Target: diamine N-acetyltransferase from Cytophagales, sequence: MEQIEIRKARIDDVPAIYDLVKELALFEKAPNEVSSSFDDFIQNGFQENPIFASNLIFFEGKLAGFALWYFRFSTWKGKRLYLEDLYIKEEFRSLGLGKMLLDETVLEAKRTQCTGMMWQVLDWNEPAIQFYSKYGVKFDAGWLNVHLDL
Starting design, an antibody Fv with each chain numbered sequentially from its first residue: VH: QVQLVQSGAEVKKPGASVKVSCKASGYTFTDYGINWVRQAPGQGLEWMGWIMYNVGLTNYAQKVQGRVTMTADTSTSTAYMDLRSLRSDDTAVYYCARFAFDEDSDLAIGLDVWGQGTTVTVSS VL: DIVMTQTPLSLSVTPGQPASISCKSSQSLFNDVFDNLLYWYLQKPGQPPQLLIYEVSNRFSGVPDRFSGSGSGTDFTLKISRVEAEDVGIYYCMQMLGPQRTFGQGTKVEIK

Here is the predicted structure of the unmutated complex.
């Protein structure tokens, strides 16, 4: 019998989340792009006024992946859930866990009274675009992502 | 039952254009992307690009960027590949293939159904 | 571009004997959610390519269980446990990770 559990991350999960973020960066060939610290995750996610939250997914008691999001306010649309990360560990692929985790994130958006969700996908990533398209999403191209490091 | 049926063979001179059609049947056309793949005589497979109707996006192989346009007509369930400024090394069989995804298992099935191929010959 | 390198390029097999084809990518084929985006196709003489294996090891519908795929990262293998006459053709690996989809050079499989 397969046992799949999705639950909200707690402060004692931060070591695991941080390791998953670093693992994700390694697979995306950007290991040096993770400049956030362990303390950044504690301070921003698990103190009095967190600015992000995460769900973890477990397969037969073993941590298999995570979703990480934050809320943003659209002056046109209201409260939105922005999905920052969706990642499944290599050994747990092909089990439908990515869909389960995204479905739970959609439920979170509904429970928290969001008017919708937002996230990004590379415009050449055919598999990911097809995956997301099954949620009845709109893809919005033409806006540059502008970054200023401070 | 799921089928992609392509237009017939074409003979062209260098500098001309060719437009190959790929008519889909047996499935919901807008649920799947269409990839184009060509094969020169005696050679391997070469990806040309794809079109996704549900998002209005195309992605073209670098080798043909600027000479190719991929379009679709959802009312007739037909994809098209227009290749311009033909050269002799564009002589090939051109295939369309649909991209499929299994949402229940998070599996990108890939190019599961292929057309029969369209031979394009470019000669002076 | 991600370069896909197949070995061998040609393979002559006694019927009923096993065959193995290697495919190496110039960079890792992992994705954030999916398995390695590595695919195997068979092109029988006079036919369009047909899908055999998707995402490394998943057999497509109707593909006999004598075909199996394995590997991860940059190293992938297609195995045929007992080659039959109907298995003759050219086998291609393909990656769908990068913006430029690429195939290996092909491996021609023949019966001795």
């Amino acid at each position: 019998m397969e046992q799949i559990e999705i639950r909200k991350a707690r402060i004692d999960d931060v070591p695991a989340i941080y390791d998953l973020v670093k693992e994700l960066a390694l697979f995306e060939k950007a290991p040096n792009e993770v400049s956030s610290s362990f303390d950044d995750f504690i301070q921003n996610g698990f103190q009095e006024n967190p600015i992000f939250a995460s769900n973890l997914i477990f397969f037969e008691g073993k941590l298999a992946g995570f979703a990480l999001w934050y809320f943003r306010f659209s002056t046109w649309k209201g409260k939105r859930l922005y999905l920052e990360d969706l990642y499944i560990k290599e050994e747990f692929r092909s089990l439908g866990l990515g869909k389960m985790l995204l479905d739970e994130t959609v439920l979170e958006a509904k429970r928290t009274q969001c008017t919708g969700m937002m996230w990004q996908v590379l415009d050449w990533n055919e598999p990911a675009i097809q995956f997301y398209s099954k949620y009845g999403v709109k893809f919005d191209a033409g806006w540059l992502n502008v970054h200023l490091d401070l | 039952q799921v089928q992609l049926v392509q237009s017939g063979a074409e003979v062209k001179k260098p500098g001309a254009s060719v437009k190959v059609s790929c008519k889909a049947s047996g499935y919901t056309f807008t649920d799947y992307g269409i990839n184009w793949v060509r094969q020169a005589p005696g050679q391997g497979l070469e990806w040309m690009g794809w079109i996704m109707y549900n998002v209005g996006l195309t992605n073209y192989a670098q080798k043909v960027q600027g000479r190719v346009t991929m379009t679709a007509d959802t009312s007739t369930s037909t994809a098209y590949m227009d290749l311009r400024s033909l050269r002799s090394d564009d002589t090939a069989v051109y295939y369309c293939a649909r991209f499929a995804f299994d949402e229940d298992s998070d599996l990108a099935i890939g190019l599961d159904v292929w057309g029969q191929g369209t031979t394009v010959t470019v000669s002076s | 571009d991600i370069v896909m390198t197949q070995t061998p390029l040609s393979l002559s097999v006694t019927p009923g004997q096993p065959a193995s084809i290697s495919c190496k990518s110039s960079q890792s084929l992992f994705n954030d959610v999916f398995d390695n985006l590595l695919y195997w196709y068979l092109q029988k003489p006079g036919q369009p390519p047909q899908l055999l294996i998707y995402e490394v090891s998943n057999r497509f519908s109707g593909v006999p269980d004598r075909f199996s795929g394995s590997g991860s990262g940059t190293d992938f293998t297609l195995k045929i446990s007992r080659v039959e006459a109907e298995d003759v053709g050219i086998y291609y690996c393909m990656q769908m990770l990068g913006p430029q989809r690429t195939f290996g050079q092909g491996t021609k499989v023949e019966i001795k």
Every structure and every binding outcome described here is a computer prediction, and none has been measured.

Problem: The starting design is the first parent. The design to judge carries heavy-chain Asn59Leu + Asp104Ser + Asp106Leu and light-chain Asn31Trp. In the parent, heavy-chain Asp106, in CDR-H3, lies against the target's Gly96, Gly98 and Lys99, and its side chain hydrogen-bonds to the backbone of Leu97, Gly98 and Lys99. Heavy-chain Asn59 and Asp104 only graze Trp124 and Gly96. Light-chain Asn31, in CDR-L1, uses its backbone to hydrogen-bond to Arg93. What happens to predicted binding?

Solution: The design ranks far worse than the parent, which stays in place. None of the four new residues settles into a reliable modelled position, so there are no new contacts to read. One likely factor is that leucine cannot replace the hydrogen bonds of the Asp106 side chain, but four substitutions arrive together and the blame cannot be divided.

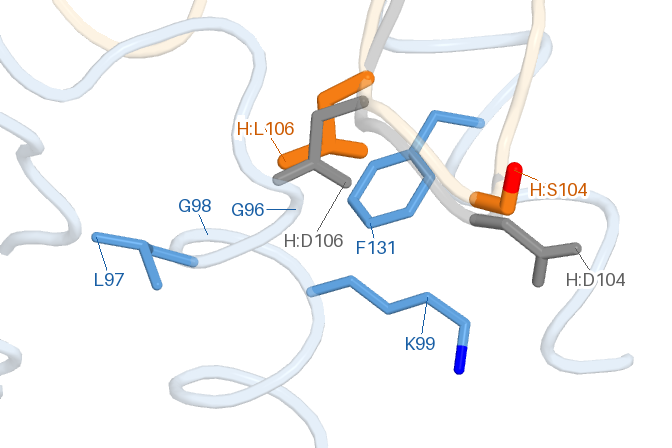
Close-up of heavy-chain Asp106Leu and Asp104Ser near target residues Gly96, Leu97, Gly98, Lys99 and Phe131, with old side chains gray, new ones orange and the target blue. In every panel, a dashed line is a polar contact in that particular model; only those that persist from model to model count as bonds in the text.

Problem: Now a single substitution, light-chain Arg101His in CDR-L3. The arginine forms a salt bridge with the target's Glu126 and hydrogen-bonds to the backbone of Trp124. Can histidine take its place?

Solution: It can: this is a better predicted binder, and it becomes the parent. His101 keeps a hydrogen bond to Glu126 but gives up the link to Trp124. The contact list gets shorter, so contacts alone do not explain the gain.

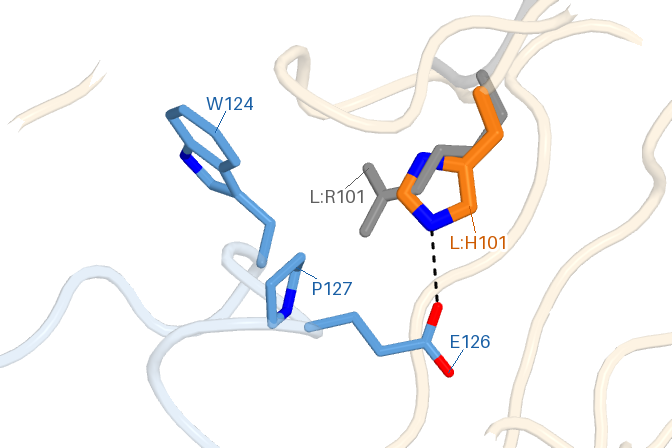
Close-up of light-chain Arg101His with target residues Trp124, Glu126 and Pro127.

Problem: The next design combines heavy-chain Asn35Asp + Asp106Asn with light-chain Ser28Arg + Leu37Phe. Heavy-chain Asn35, in CDR-H1, hydrogen-bonds to Glu126, and Asp106 holds the Gly96–Lys99 stretch as before. Light-chain Ser28 lightly touches Lys29, while Leu37 rests on Pro127. Does the set help?

Solution: No, it ranks far worse in the predictions, and the parent is kept. Heavy-chain Asp35 now places a negative charge near the negative Glu126, and Asn106 touches only Lys99, without its former hydrogen bonds. Light-chain Arg28 does gain a salt bridge with Glu90, and Phe37 still meets Pro127. The like charges at Glu126 probably hurt, though the set does not isolate them.

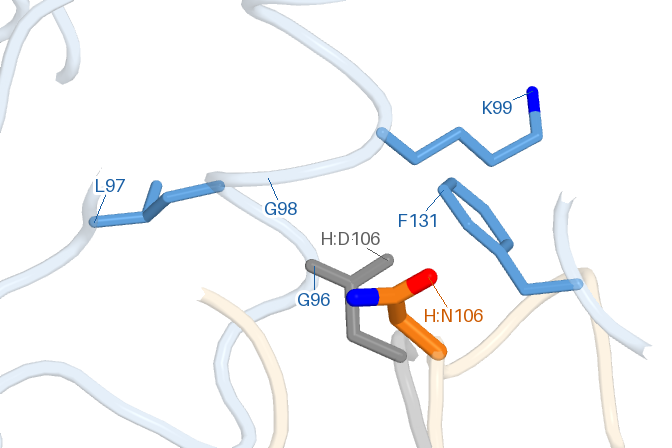
Close-up of heavy-chain Asp106Asn with target residues Gly96, Leu97, Gly98, Lys99 and Phe131.

Problem: This design has heavy-chain Phe101Leu and light-chain Phe30Gly + Asp32Leu + Val33Ile. Heavy-chain Phe101, in CDR-H3, covers Gln130 and Phe131. In CDR-L1, Phe30 touches Phe27 and Glu90, Val33 touches Leu86, and Asp32 sits against Leu24 and Glu28, with its own negative charge close to that of Glu28. How does it rank?

Solution: It ranks better than the parent and replaces it, so these four substitutions now join light-chain His101. Light-chain Leu32 contacts Leu24, Glu28 and Tyr87, keeping its backbone pairing with Ile88, and Ile33 stays on Leu86. Heavy-chain Leu101 reaches Pro127 and Phe131, while Gly30 retains only faint contact. Removing the charge clash at position 32 is a plausible reason for the gain, but the four are not tested separately.

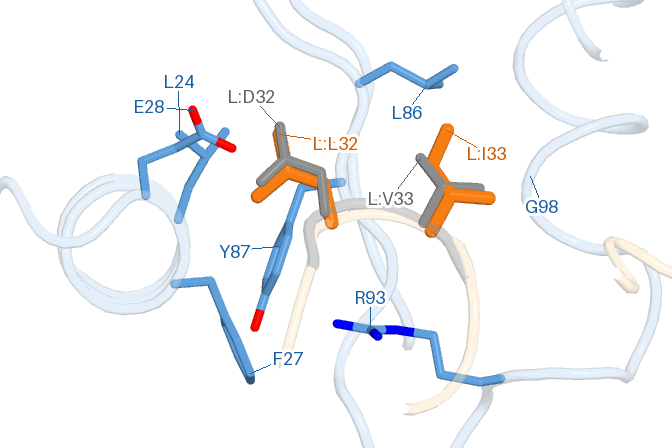
Close-up of light-chain Asp32Leu and Val33Ile with target residues Leu24, Phe27, Glu28, Leu86, Tyr87, Arg93 and Gly98.

Problem: Take heavy-chain Tyr32Thr + Asn59Thr + Asp106Pro and light-chain Leu32Met. In the parent, heavy-chain Tyr32 grazes Gln130, Asn59 touches Trp124, and Asp106 keeps its hydrogen bonds to the 97–99 backbone. Light-chain Leu32 lies against Leu24, Glu28 and Tyr87. What is the verdict?

Solution: This is a far poorer predicted binder, and the parent stands. Heavy-chain Pro106 has no steady contact with the target, whereas Thr32 and Thr59 still meet Gln130 and Trp124. Light-chain Met32 shifts to Phe27, Leu86 and Tyr87. The likeliest weak point is position 106, where proline's side chain cannot form the aspartate's hydrogen bonds, but the combination leaves this unproven.

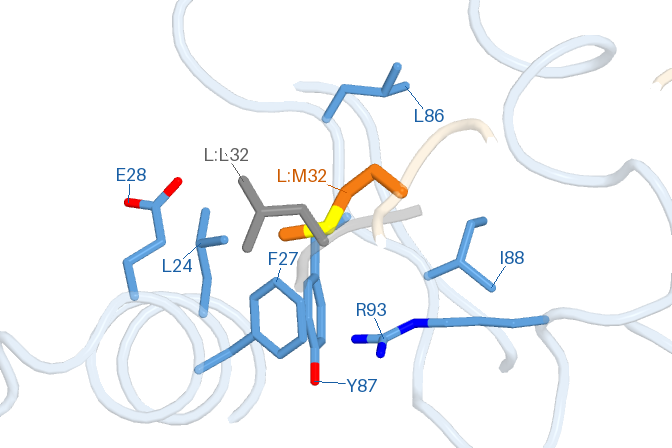
Close-up of light-chain Leu32Met with target residues Leu24, Phe27, Glu28, Leu86, Tyr87, Ile88 and Arg93.

Problem: Heavy-chain Tyr32Asn stands alone here. The tyrosine, in CDR-H1, makes only slight contact with the target's Gln130. Does trading an aromatic ring for a small polar group matter?

Solution: Hardly: the design ranks level with the parent, which is retained. Asn32 grazes Gln130 just as the tyrosine does. A side chain that touches so little probably has little to lose.

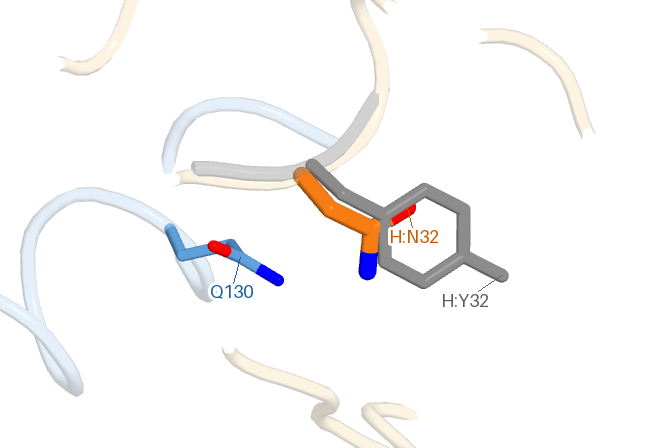
Close-up of heavy-chain Tyr32Asn with target residue Gln130.

Problem: Three of the next four substitutions put phenylalanine into the light chain: Gly30Phe + Leu37Phe + Leu97Phe, joined by heavy-chain Leu101Tyr. Heavy-chain Leu101 contacts Pro127 and Phe131. Light-chain Leu37 rests on Pro127, Gly30 lies loosely near Phe27 and Lys29, and Leu97 grazes Lys29 and Trp124. Does more aromatic surface pay?

Solution: Not in this set, which ranks far worse in the predictions and leaves the parent in place. Heavy-chain Tyr101 keeps Phe131 but loses Pro127. Light-chain Phe30 gains Phe27 and Glu90, Phe37 holds Pro127, and Phe97 only brushes Trp124. The contacts do not account for so large a drop; crowding from the added bulk is one possibility.

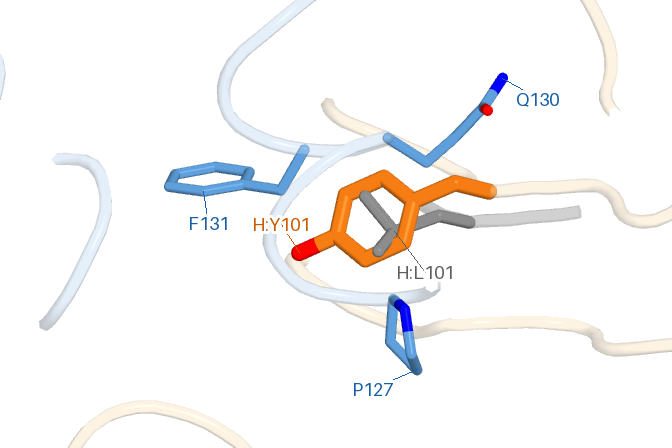
Close-up of heavy-chain Leu101Tyr with target residues Pro127, Gln130 and Phe131.

Problem: Consider heavy-chain Ser105Thr by itself. Ser105, in CDR-H3, pairs backbone to backbone with the target's Gly96. The new residue keeps the hydroxyl and adds one methyl group. Is that a safe exchange?

Solution: The prediction says no: the design ranks far worse, and the parent remains. Thr105 loses the pairing with Gly96 and only grazes Ser94 and Gly96. With one substitution the effect belongs to this position, and the extra methyl is probably too bulky for so close an approach.

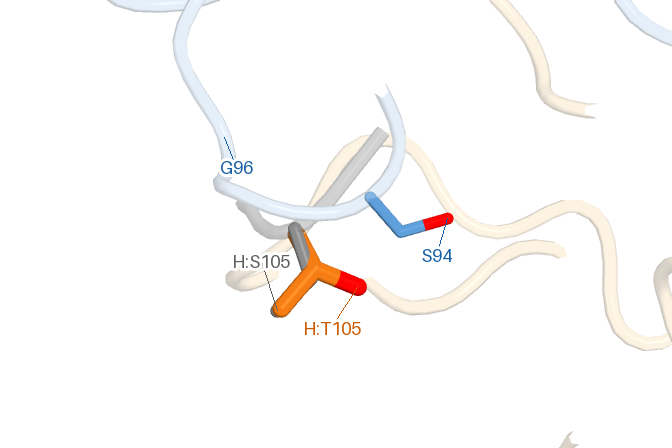
Close-up of heavy-chain Ser105Thr with target residues Ser94 and Gly96.

Problem: Heavy-chain Leu57Arg is combined with light-chain Ser28Thr + Phe34Ser + Asp35His. Heavy-chain Leu57, in CDR-H2, lightly touches Asp123 and Ile129. Light-chain Phe34 contacts Pro127 and Phe131, and its backbone hydrogen-bonds to Arg93. The backbone of Ser28 bonds to Lys29, and Asp35 grazes Arg93 and Ser94. What follows?

Solution: A far poorer predicted binder follows, and the parent is unchanged. The model gives no dependable placement for any of the four new residues. Serine at light-chain position 34 is too small and polar to replace the phenylalanine's nonpolar surface, which may contribute, but the set cannot confirm it.

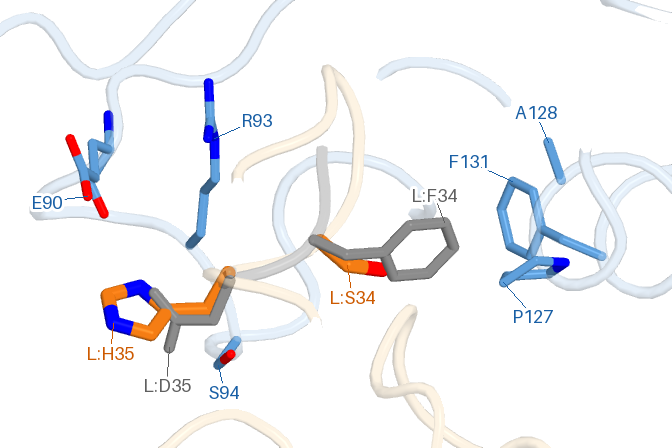
Close-up of light-chain Phe34Ser and Asp35His with target residues Glu90, Arg93, Ser94, Pro127, Ala128 and Phe131.

Problem: The same light-chain position now receives a larger ring, in heavy-chain Asp31Trp + Gly33Asn with light-chain Ser28Ala + Phe34Trp. The backbones of heavy-chain Asp31 and Gly33 hydrogen-bond to Lys134 and Gln130, and light-chain Ser28 and Phe34 make the contacts just described. Does the larger ring serve?

Solution: This design, too, ranks far worse by prediction, and the parent holds. Light-chain Trp34 touches Pro127, Ala128 and Phe131 but loses its backbone bond to Arg93, and Ala28 has no steady contact. Heavy-chain Trp31 only grazes Gln130, while Asn33 adds a hydrogen bond to Glu126. The bulk of the two tryptophans may disturb the fit, though neither is tested alone.

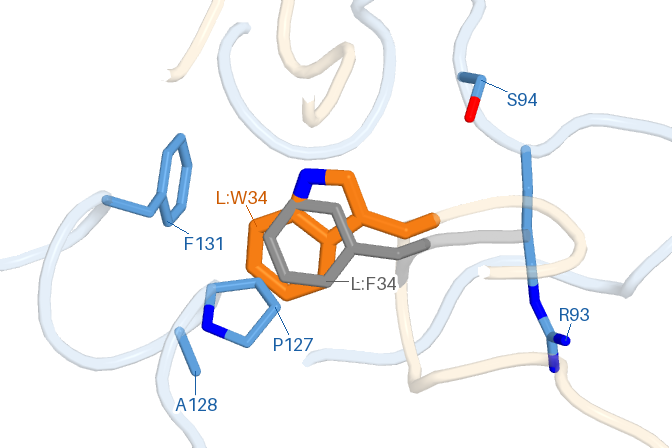
Close-up of light-chain Phe34Trp with target residues Arg93, Ser94, Pro127, Ala128 and Phe131.

Problem: Heavy-chain Asn54Lys is a lone substitution in CDR-H2. Asn54 barely reaches the target's Ser133. What does a long, positively charged side chain do here?

Solution: Very little: predicted binding is about equal, and the parent is kept. Lys54 finds no steady partner, and the backbone bond from heavy-chain Asp31 to Lys134 also disappears. The position probably lies too far toward the margin to matter much.

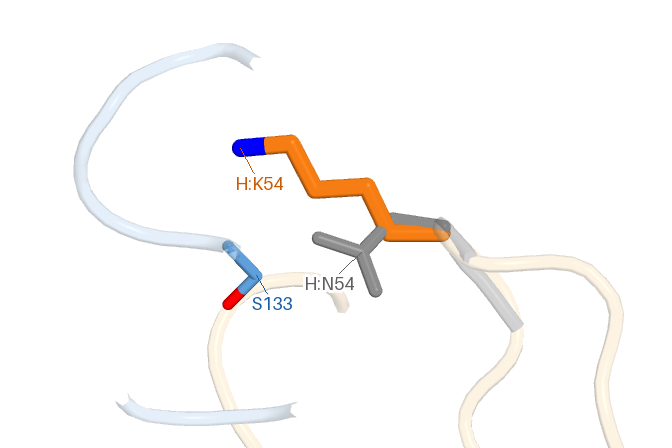
Close-up of heavy-chain Asn54Lys with target residue Ser133.

Problem: Heavy-chain Asn35Gly + Phe99Thr meet light-chain Leu32Val + Asp35Glu. Heavy-chain Asn35 hydrogen-bonds to Glu126, and Phe99, in CDR-H3, covers Glu126, Pro127 and Gln130. Light-chain Leu32 holds Leu24, Glu28 and Tyr87, and Asp35 grazes Arg93 and Ser94. Where does this design rank?

Solution: It ranks far worse than the parent, again by prediction, and is not carried forward. Heavy-chain Gly35 touches nothing, and Thr99 bonds to Glu126 but no longer covers Pro127. On the light chain, Val32 keeps its predecessor's contacts and Glu35 gains a hydrogen bond to Ser94. The heavy-chain losses therefore look the more likely cause.

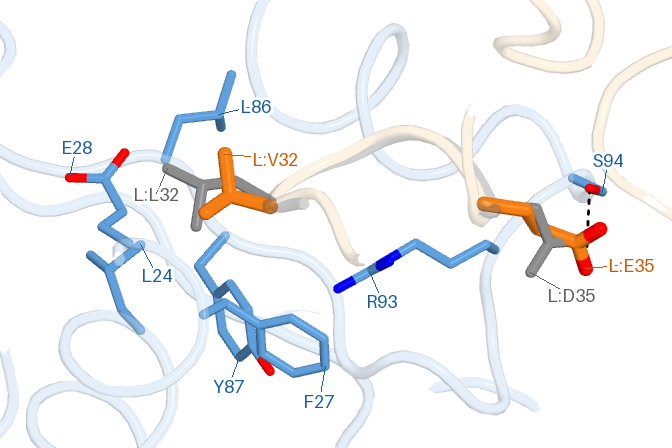
Close-up of light-chain Leu32Val and Asp35Glu with target residues Leu24, Phe27, Glu28, Leu86, Tyr87, Arg93 and Ser94.

Problem: Heavy-chain Leu107Ser changes one CDR-H3 residue, a leucine resting on the target's Ser94. Is its nonpolar side chain needed?

Solution: Apparently not, as the design ranks on a par with the parent, which stays. Ser107 only grazes Ser94, and a salt bridge between heavy-chain Asp104 and Lys99 is lost as well. A nonpolar side chain against a polar serine probably contributes little.

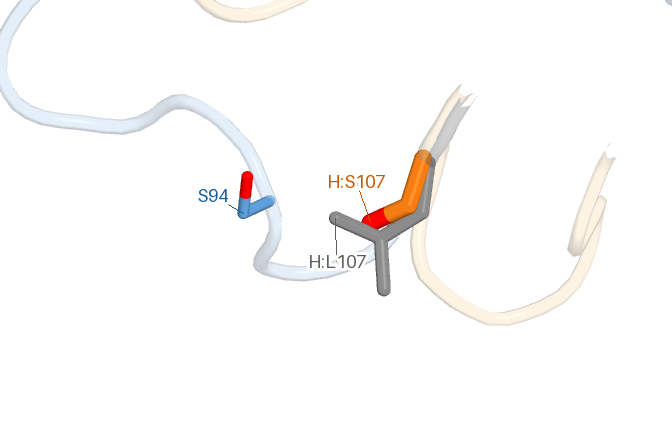
Close-up of heavy-chain Leu107Ser with target residue Ser94.

Problem: Light-chain Leu37Trp, in CDR-L1, is made alone. Leu37 rests on Pro127. Does a large aromatic ring improve on it?

Solution: It does not; this is a far poorer predicted binder, and the parent survives. Trp37 still meets Pro127 and adds Asn125, but heavy-chain Leu101 loses its own contact with Pro127. The ring is probably too large for this place.

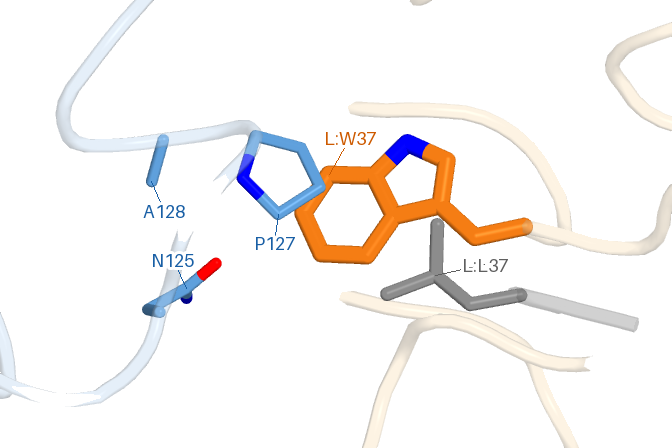
Close-up of light-chain Leu37Trp with target residues Asn125, Pro127 and Ala128.

The best design overall is therefore the parent that carries heavy-chain Phe101Leu and light-chain Phe30Gly + Asp32Leu + Val33Ile + Arg101His. It ranks far better than the starting design in the predictions: VH: QVQLVQSGAEVKKPGASVKVSCKASGYTFTDYGINWVRQAPGQGLEWMGWIMYNVGLTNYAQKVQGRVTMTADTSTSTAYMDLRSLRSDDTAVYYCARFALDEDSDLAIGLDVWGQGTTVTVSS VL: DIVMTQTPLSLSVTPGQPASISCKSSQSLGNLIFDNLLYWYLQKPGQPPQLLIYEVSNRFSGVPDRFSGSGSGTDFTLKISRVEAEDVGIYYCMQMLGPQHTFGQGTKVEIK

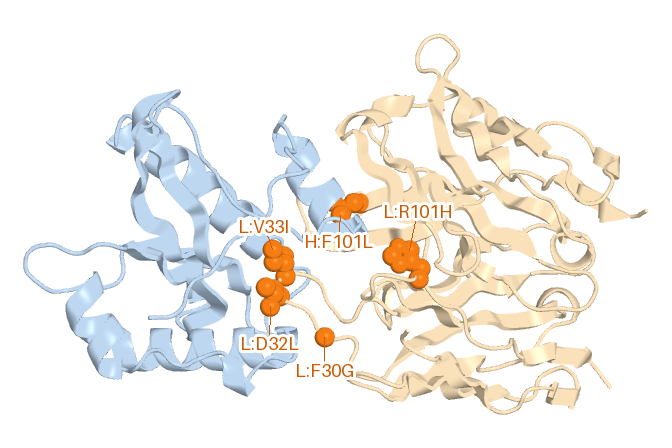
The whole final complex, with the target pale blue, the binder pale orange and the side chains that differ from the start shown as orange spheres.

What does this target want from a binder? The firmest predictions come from single substitutions. They favor a small serine at heavy-chain 105, paired with Gly96, and a leucine rather than tryptophan at light-chain 37, against Pro127. They also favor histidine over arginine at light-chain 101, beside Glu126. Heavy-chain 32, 54 and 107 tolerate the changes tried alone, so they are freer places to vary.

Other lessons are less certain because the substitutions came in groups. Heavy-chain Asp106 appears to anchor the Gly96–Lys99 stretch: leucine, asparagine and proline there all fall in far poorer designs. Heavy-chain Asn35 suits Glu126, where aspartate brings like charge and glycine brings no contact. Phenylalanine at heavy-chain 99 and light-chain 34 seems worth keeping near Pro127. Leucine at light-chain 32 suits the surface of Leu24 and Tyr87 and avoids setting a negative charge beside Glu28. The predictions favor avoiding added bulk where the chains already fit closely, and negative charge near Glu28 or Glu126.